Mutating a minibinder against an RCK N-terminal domain-containing protein

The target is an RCK N-terminal domain-containing protein from Bacillota.

Target sequence: MKKNSILRNKTLIIGCGRLGASIANRDSMNGKNVLVVDLDENAFENLSDSFSGYTFVGDVTDLSLLEEAFITSAKEIIITTGNDNVNVYLAYVAREIYNVPNIYVRLDDPALEAILRGLDVHAIYPFELSLDKFILMRGGNK

Starting binder: GYLKKIIKVMKKIEKKMKKEEEKVKKKGDKASKKLVKKYEDAFEYFDKLEKYLDKLEKKEEKKEKQ

Modelled complex:
Amino acid sequence: MKKNSILRNKTLIIGCGRLGASIANRDSMNGKNVLVVDLDENAFENLSDSFSGYTFVGDVTDLSLLEEAFITSAKEIIITTGNDNVNVYLAYVAREIYNVPNIYVRLDDPALEAILRGLDVHAIYPFELSLDKFILMRGGNK
Amino acid sequence: GYLKKIIKVMKKIEKKMKKEEEKVKKKGDKASKKLVKKYEDAFEYFDKLEKYLDKLEKKEEKKEKQ
């Protein structure tokens, strides 16, 4: 008989665009229990034919959908929608309501990092990182 | 329920955005004005959604009192 907390063994990915699908494909290949949520069923076409996780269609502002996608069993949540405001919202929900141990959140606009300060989440800046790489490659290191 | 939890989260986000906006406004330069606009747009998004959810929560309270 289990006395303790809910087993957290799921990798929950919100957003199945190029970044989210790439993470999902790699994590599935590495044997993680991957669950992917997107508002648009067609976004799942970005998943590899060998993807072995689960997909859920729906609006991520609906907490009942997040619970159907096992957010309460998530050891990590990776928030990669194309909308910074949705991503900020989900980071707060993941921490404040569900206290998911590891929260990774995409921000295209690094100015919004200040809004996440103190929330104990890991922000990733794919647009800024790509720009930094381009500048370095073009010789902006003078 | 869920609606009350979401509304509380959105109010917390709105409060944080307003606080950060005020810090940026004090600088007053061109870059700060662009940043203020970004915070204002984000605040409007959460304010609109919060008001919609508050309306839905009041509908649910009516059902519970039947």

All structures and binding outcomes here are computed predictions, and none comes from an assay.

Design 1. K12L, K19E and Y45F, placed in the starting binder, shift predicted binding sharply for the worse. Beforehand, binder Lys12 on helix 1 lies against target Tyr92 and forms a salt bridge with target Glu96, binder Tyr45 on helix 2 rests on target Asn85, and binder Lys19 has no lasting contact. The variant cannot be placed reliably on the target, so there are no new contacts to show which mutation does the damage. The starting binder remains the working design.

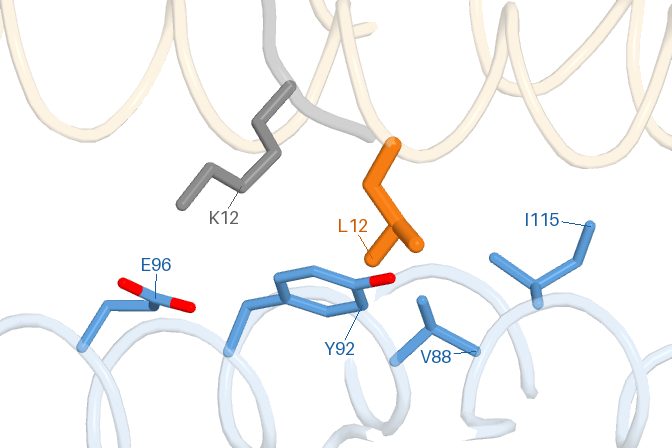
K12L overlaid on the earlier pose, with the old side chain in gray, the new one in orange, and target Val88, Tyr92, Glu96 and Ile115 in blue. The close-ups each come from a single predicted structure, whose polar contacts are dashed; some don't hold up in repeat predictions, and the text doesn't count them.

Design 2. The likely effect of Y2H, Y45F and L49F is that binding gets stronger. Binder His2 keeps the tyrosine's contact with target Leu63 and its hydrogen bond to target Glu67, while binder Phe45 still rests on target Asn85. Binder Leu49 had no regular partner, but the larger phenylalanine reaches target Thr61 and Tyr89. That added packing is a plausible source of the gain, though it is not tested alone. All three mutations enter the working design.

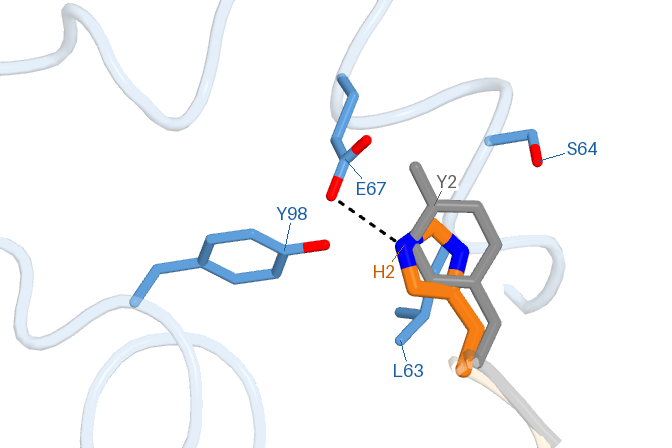
Y2H, shown with target Leu63, Ser64, Glu67 and Tyr98.

Design 3. If L35N is made, the binder is expected to bind far worse. Binder Leu35, on helix 2, sits against target Ala111, and with asparagine there no dependable complex emerges. Asparagine is polar and a poorer helix former than leucine, so it may unsettle the helix or its nonpolar surroundings. The leucine stays.

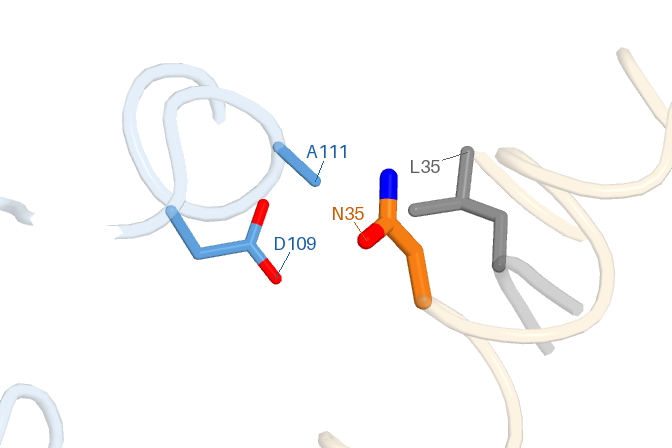
L35N overlaid on the earlier pose, with target Asp109 and Ala111.

Design 4. Assessed for binding to the target, the K16R variant is predicted to bind about as strongly as the working design. Binder Lys16 touches target Ile115 and hydrogen bonds to the backbone of target Arg117. Arginine keeps both interactions and also bonds to the backbone of target Ala114, but its positive charge comes close to that of target Arg117. The repulsion may cancel the benefit, and the mutation is not kept.

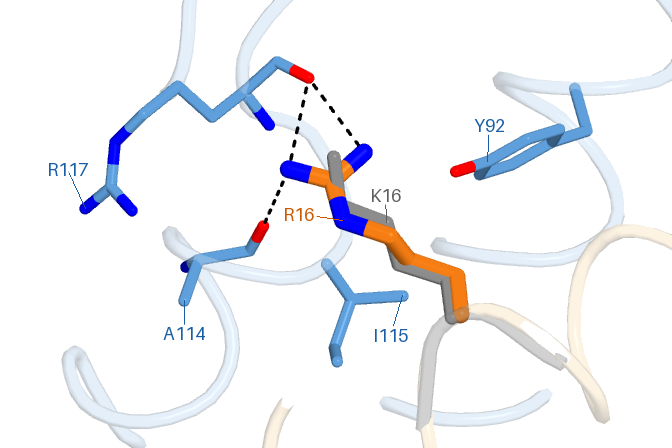
K16R, shown with target Tyr92, Ala114, Ile115 and Arg117.

Design 5. Introduced into the working design, I6A produces a gain in computed binding. Binder Ile6 touches target Leu63 and Tyr89, whereas alanine reaches only the leucine. Its neighbours pick up contacts, however: binder His2 now touches and hydrogen bonds to target Ser64, and binder Val9 meets target Tyr89. Removing a bulky, branched side chain probably lets this end of helix 1 settle more comfortably. I6A is carried forward.

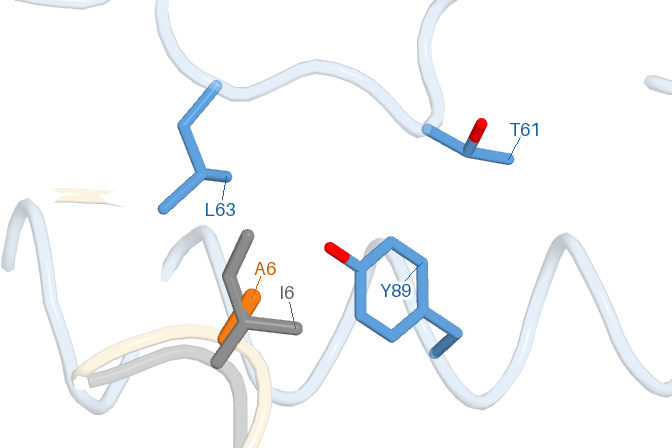
I6A, shown with target Thr61, Leu63 and Tyr89.

Design 6. The short version for A6Q, L35I and F45L: likely much worse binding. In the working design, binder Ala6, Leu35 and Phe45 meet target Leu63, Ala111 and Asn85, respectively. The variant has no trustworthy bound structure to compare. Glutamine puts a longer, polar chain where trimming has just helped, which makes it a suspect, but either helix 2 mutation could contribute. None is kept.

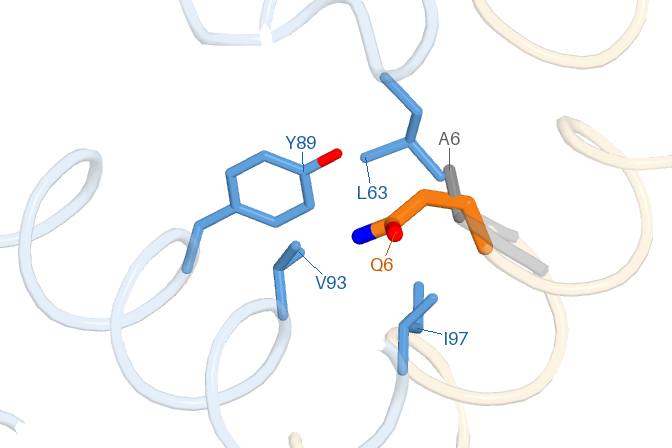
A6Q overlaid on the earlier pose, with target Leu63, Tyr89, Val93 and Ile97.

Design 7. G1S, K12L and M17I, placed in the working design, shift modelled binding favorably. The binder's first residue makes no lasting contact either way. Binder Leu12 still lies against target Glu96, though the salt bridge is gone, and binder Ile17 takes over the methionine's contact with target Ile115. Nonpolar packing may improve, but the contacts do not single out a cause. The salt bridge appears dispensable here, and K12L, also part of design 1, is not harmful in every setting. All three are adopted.

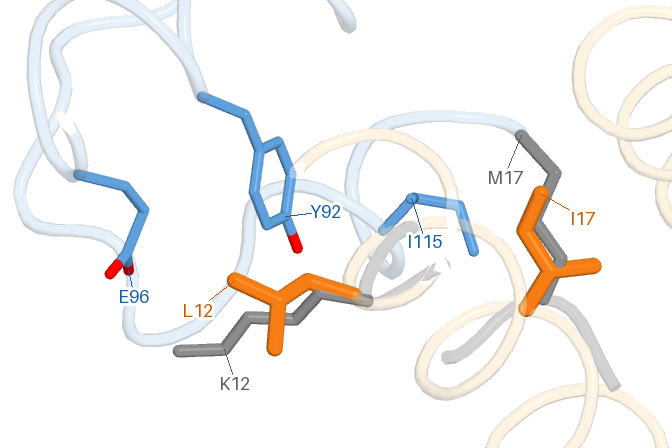
K12L and M17I, shown with target Tyr92, Glu96 and Ile115.

Design 8. The likely effect of K5Q, L12M and Y39L is that binding gets neither much stronger nor much weaker. Each new side chain keeps its predecessor's partner: target Ile97, Glu96 and Ile115, respectively. Elsewhere, binder Glu20 slips off target Ile115. These positions seem to accept different side chains that offer some carbon surface, although opposing effects could be hidden. The working design is unchanged.

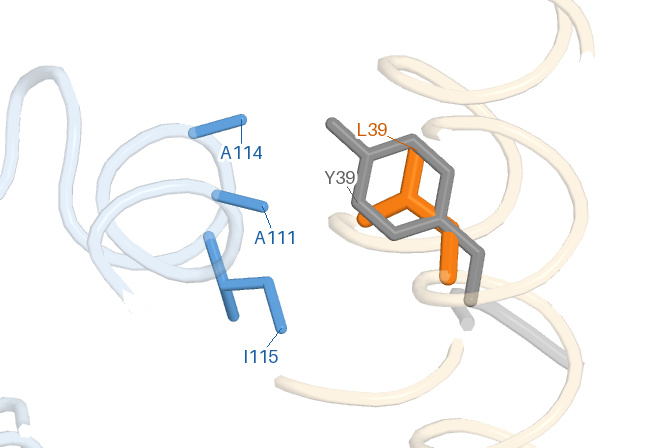
Y39L, shown with target Ala111, Ala114 and Ile115.

Design 9. If A6V, I17W and A42V are made, the binder is predicted to bind far worse. Binder Val6 adds target Tyr89 to its contact with target Leu63, and binder Trp17 reaches target Leu112 as well as Ile115. Binder Val42, like the alanine, only grazes target Asn85 and Leu112. Meanwhile, binder Ile13 loses target Val88 and binder Leu35 loses target Ala111. All three mutations add bulk, so they may prop the helices away from their best fit despite the new local contacts. They are dropped.

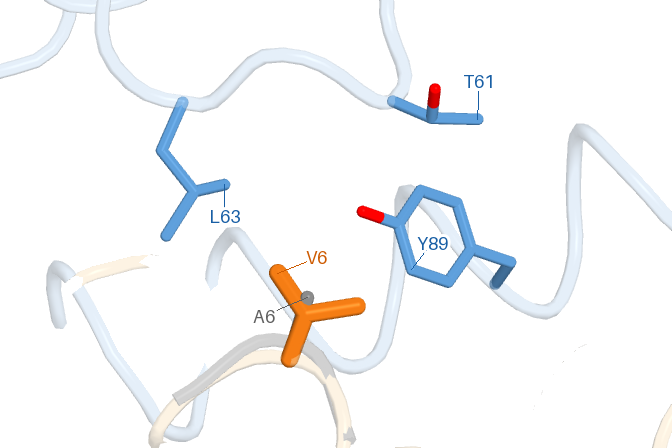
A6V, shown with target Thr61, Leu63 and Tyr89.

Design 10. When the I13N, A42L and F49Y variant is assessed, its computed binding is far weaker than the working design's, and no convincing bound arrangement is found. Binder Ile13 normally nestles among target Val88, Tyr89 and Tyr92, a largely nonpolar patch that should suit asparagine poorly. That is a reasonable explanation, but the variant also enlarges binder Ala42, near target Asn85 and Leu112, and adds a hydroxyl to binder Phe49, beside target Thr61. Nothing is carried forward.

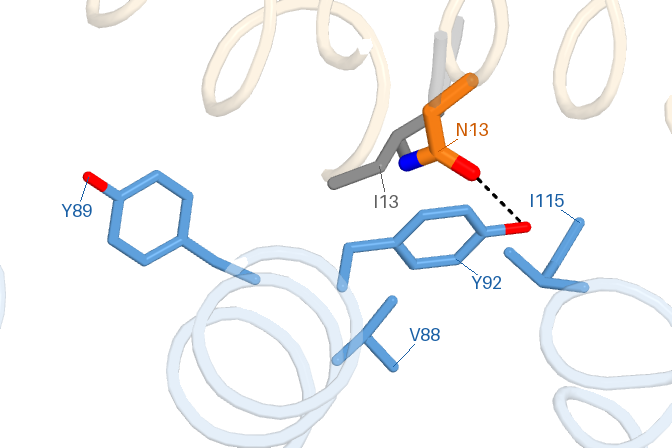
I13N, shown with target Val88, Tyr89, Tyr92 and Ile115.

Design 11. Introduced together, K5R, L12I and F49Y produce essentially no net change in predicted binding. Binder Arg5 stays on target Ile97, and binder residue 12 moves from target Glu96 to Tyr92. Binder Tyr49 adds a hydrogen bond to target Thr61, while binder His2 loses its bond to target Ser64, so the changes may balance. The result also suggests that F49Y was not the main trouble in design 10. The working design stands.

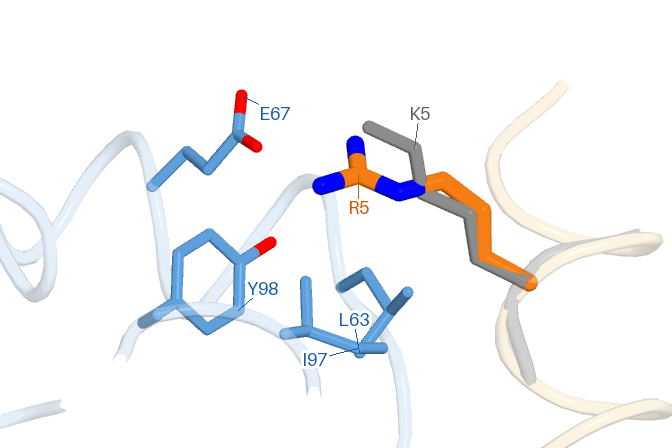
K5R, shown with target Leu63, Glu67, Ile97 and Tyr98.

Design 12. The short version for E22A: likely no real change in binding. Neither glutamate nor alanine at this helix 1 position has a consistent target partner, so removing the charge presumably matters little to the interface. The binder keeps Glu22.

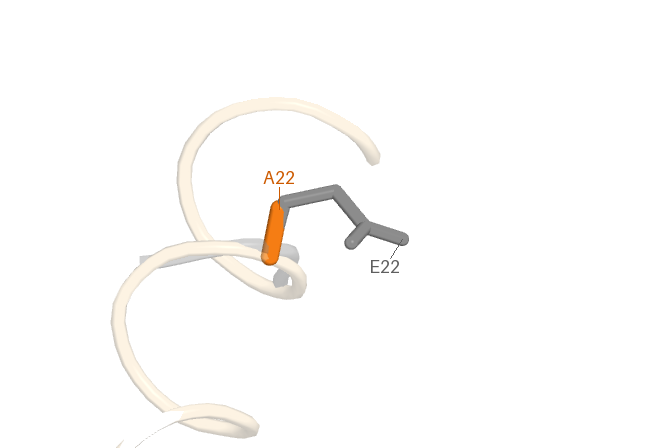
E22A, with no target residue near enough to draw.

Design 13. D41A, placed in the working design, leaves predicted binding about where it was. This helix 2 position does not engage the target before or after. Alanine generally suits a helix better than aspartate does, but no benefit shows here, and the binder keeps Asp41.

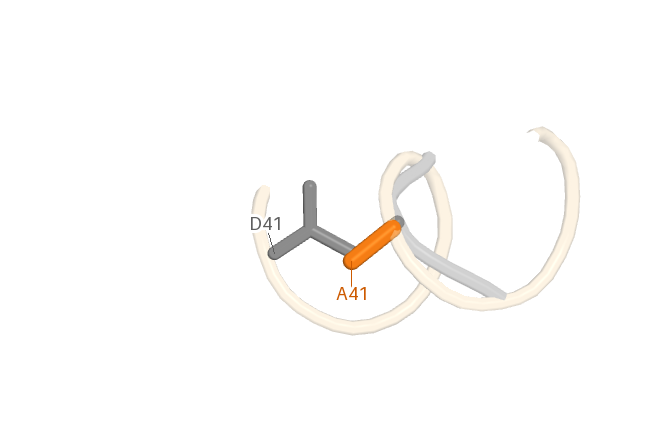
D41A, with no target residue within drawing range.

Design 14. The likely effect of E20L is that binding stays roughly as strong. Binder Glu20 lies against target Ala114 and Ile115 and forms a salt bridge with target Arg117. Leucine preserves the packing but gives up the charge pair. Elsewhere, binder Leu12 gains target Tyr92 and binder Leu35 loses target Ala111. The extra nonpolar surface may make up for the salt bridge. The mutation is not adopted.

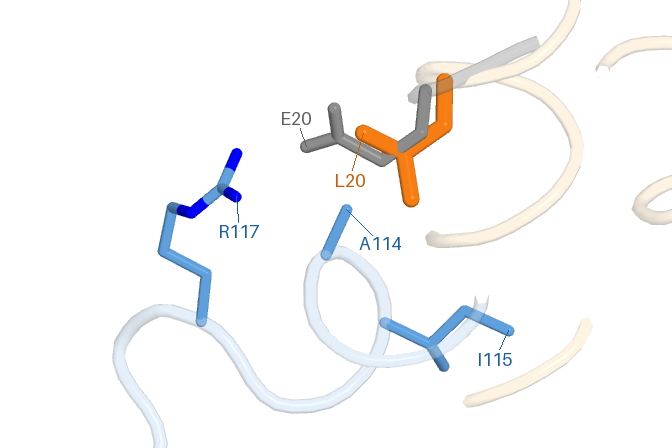
E20L, shown with target Ala114, Ile115 and Arg117.

Design 15. If K8Y and M10V are made, the binder is expected to bind better. Binder residue 8 has no persistent target contact as lysine or tyrosine, and binder Val10 touches target Tyr89 as the methionine did. The contacts therefore do not explain the gain. A compact valine might fit the ring better, or the new tyrosine might affect the binder itself, but the two are not tested apart. Both join the working design.

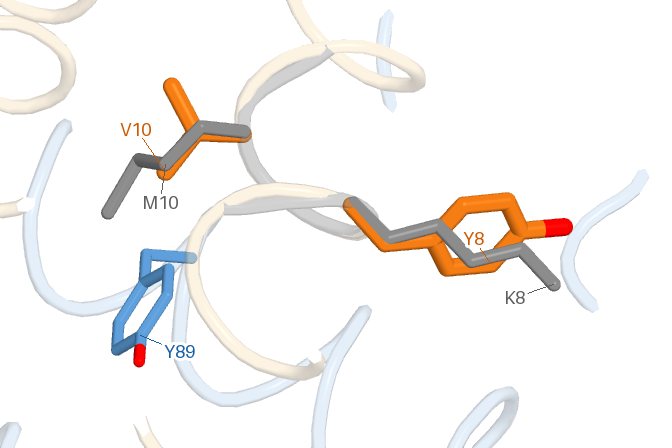
M10V and K8Y, shown with target Tyr89.

Design 16. Assessed against the target, the I17V, L35I and A42E variant is modelled to bind about as strongly as the working design. Binder Val17 keeps target Ile115, binder Ile35 no longer holds target Ala111, and binder Glu42 rests on target Leu112, which alanine only brushed. Also on helix 2, Lys38 gains target Leu112, Tyr39 hydrogen bonds to the backbone of target Ala111, and Phe46 loses target Tyr89. Since binder residue 35 can give up its contact at no net cost, design 3 probably reflects asparagine's chemistry more than a missing contact. These mutations are left out.

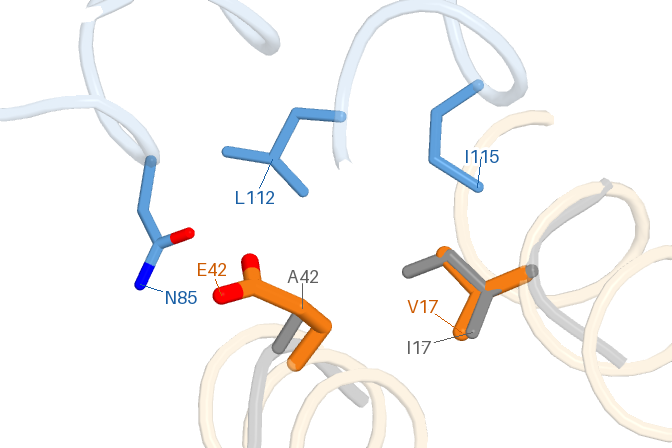
A42E and I17V, shown with target Asn85, Leu112 and Ile115.

Design 17. Introduced into the working design, K5L, K16R and K27E produce no appreciable change in computed binding. Binder Leu5 touches target Ile97 as lysine did, and binder residue 27 has no stable partner with either charge. Binder Arg16 keeps target Ile115 and adds hydrogen bonds to the backbone of target Ala114 and Arg117, with no evident payoff, much as in design 4. None is retained.

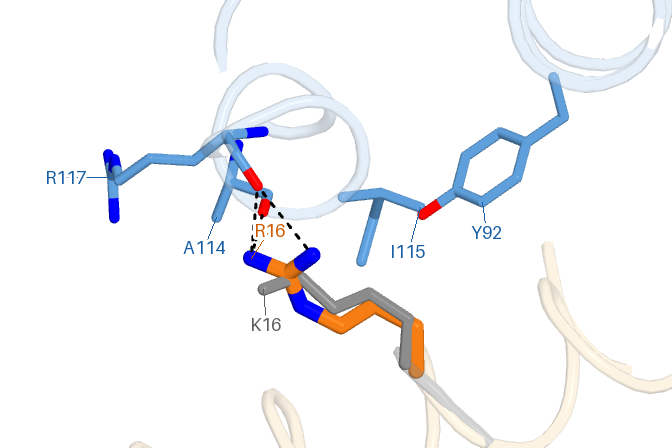
K16R in this variant, shown with target Tyr92, Ala114, Ile115 and Arg117.

The best overall is design 15, which carries G1S, Y2H, I6A, K8Y, M10V, K12L, M17I, Y45F and L49F. It is predicted to bind far better than the starting binder, and its interface is modelled with confidence.

Final sequence: SHLKKAIYVVKLIEKKIKKEEEKVKKKGDKASKKLVKKYEDAFEFFDKFEKYLDKLEKKEEKKEKQ

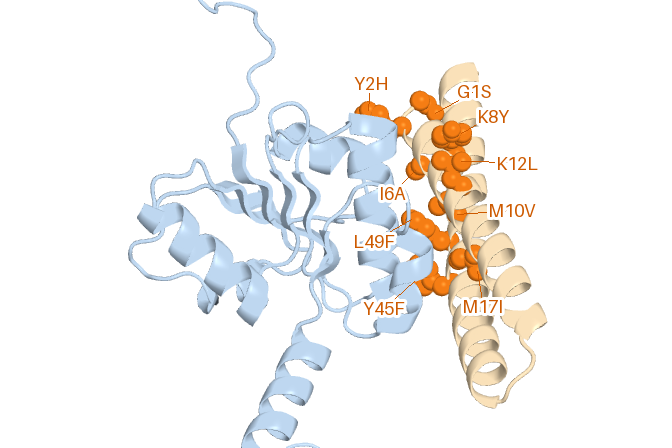
The whole final complex, with the target in pale blue, the binder in pale orange, and side chains that differ from the start as orange spheres.

The predictions favor a closely fitted nonpolar face against target Val88, Tyr89, Tyr92, Val93 and Ile97. Binder Val9, Val10 and Ile13 supply compact aliphatic side chains there, while the rings of binder Phe45, Phe46 and Phe49 between them cover target Asn85, Val88, Tyr89 and Thr61. At one end, the favored designs pair a small alanine at binder position 6 with His2, which hydrogen bonds to target Ser64 and Glu67. At the other, medium-sized nonpolar residues at binder positions 17 and 35 lie by target Ile115 and Ala111, and binder Lys16 and Tyr39 also flank that isoleucine.

Around the edge, binder Glu20 and Lys38 pair with target Arg117 and Asp109, though the first pairing appears replaceable and the second is untested. Binder positions 5, 12 and 16 tolerate alternatives, and extra hydrogen bonds bring no automatic gain in predicted binding. The clearest thing to avoid is asparagine at binder position 35. With less certainty, because the mutations come in groups, the predictions also disfavor a polar residue at binder position 13, anything larger than alanine at 6, and adding bulk at 6, 17 and 42 together.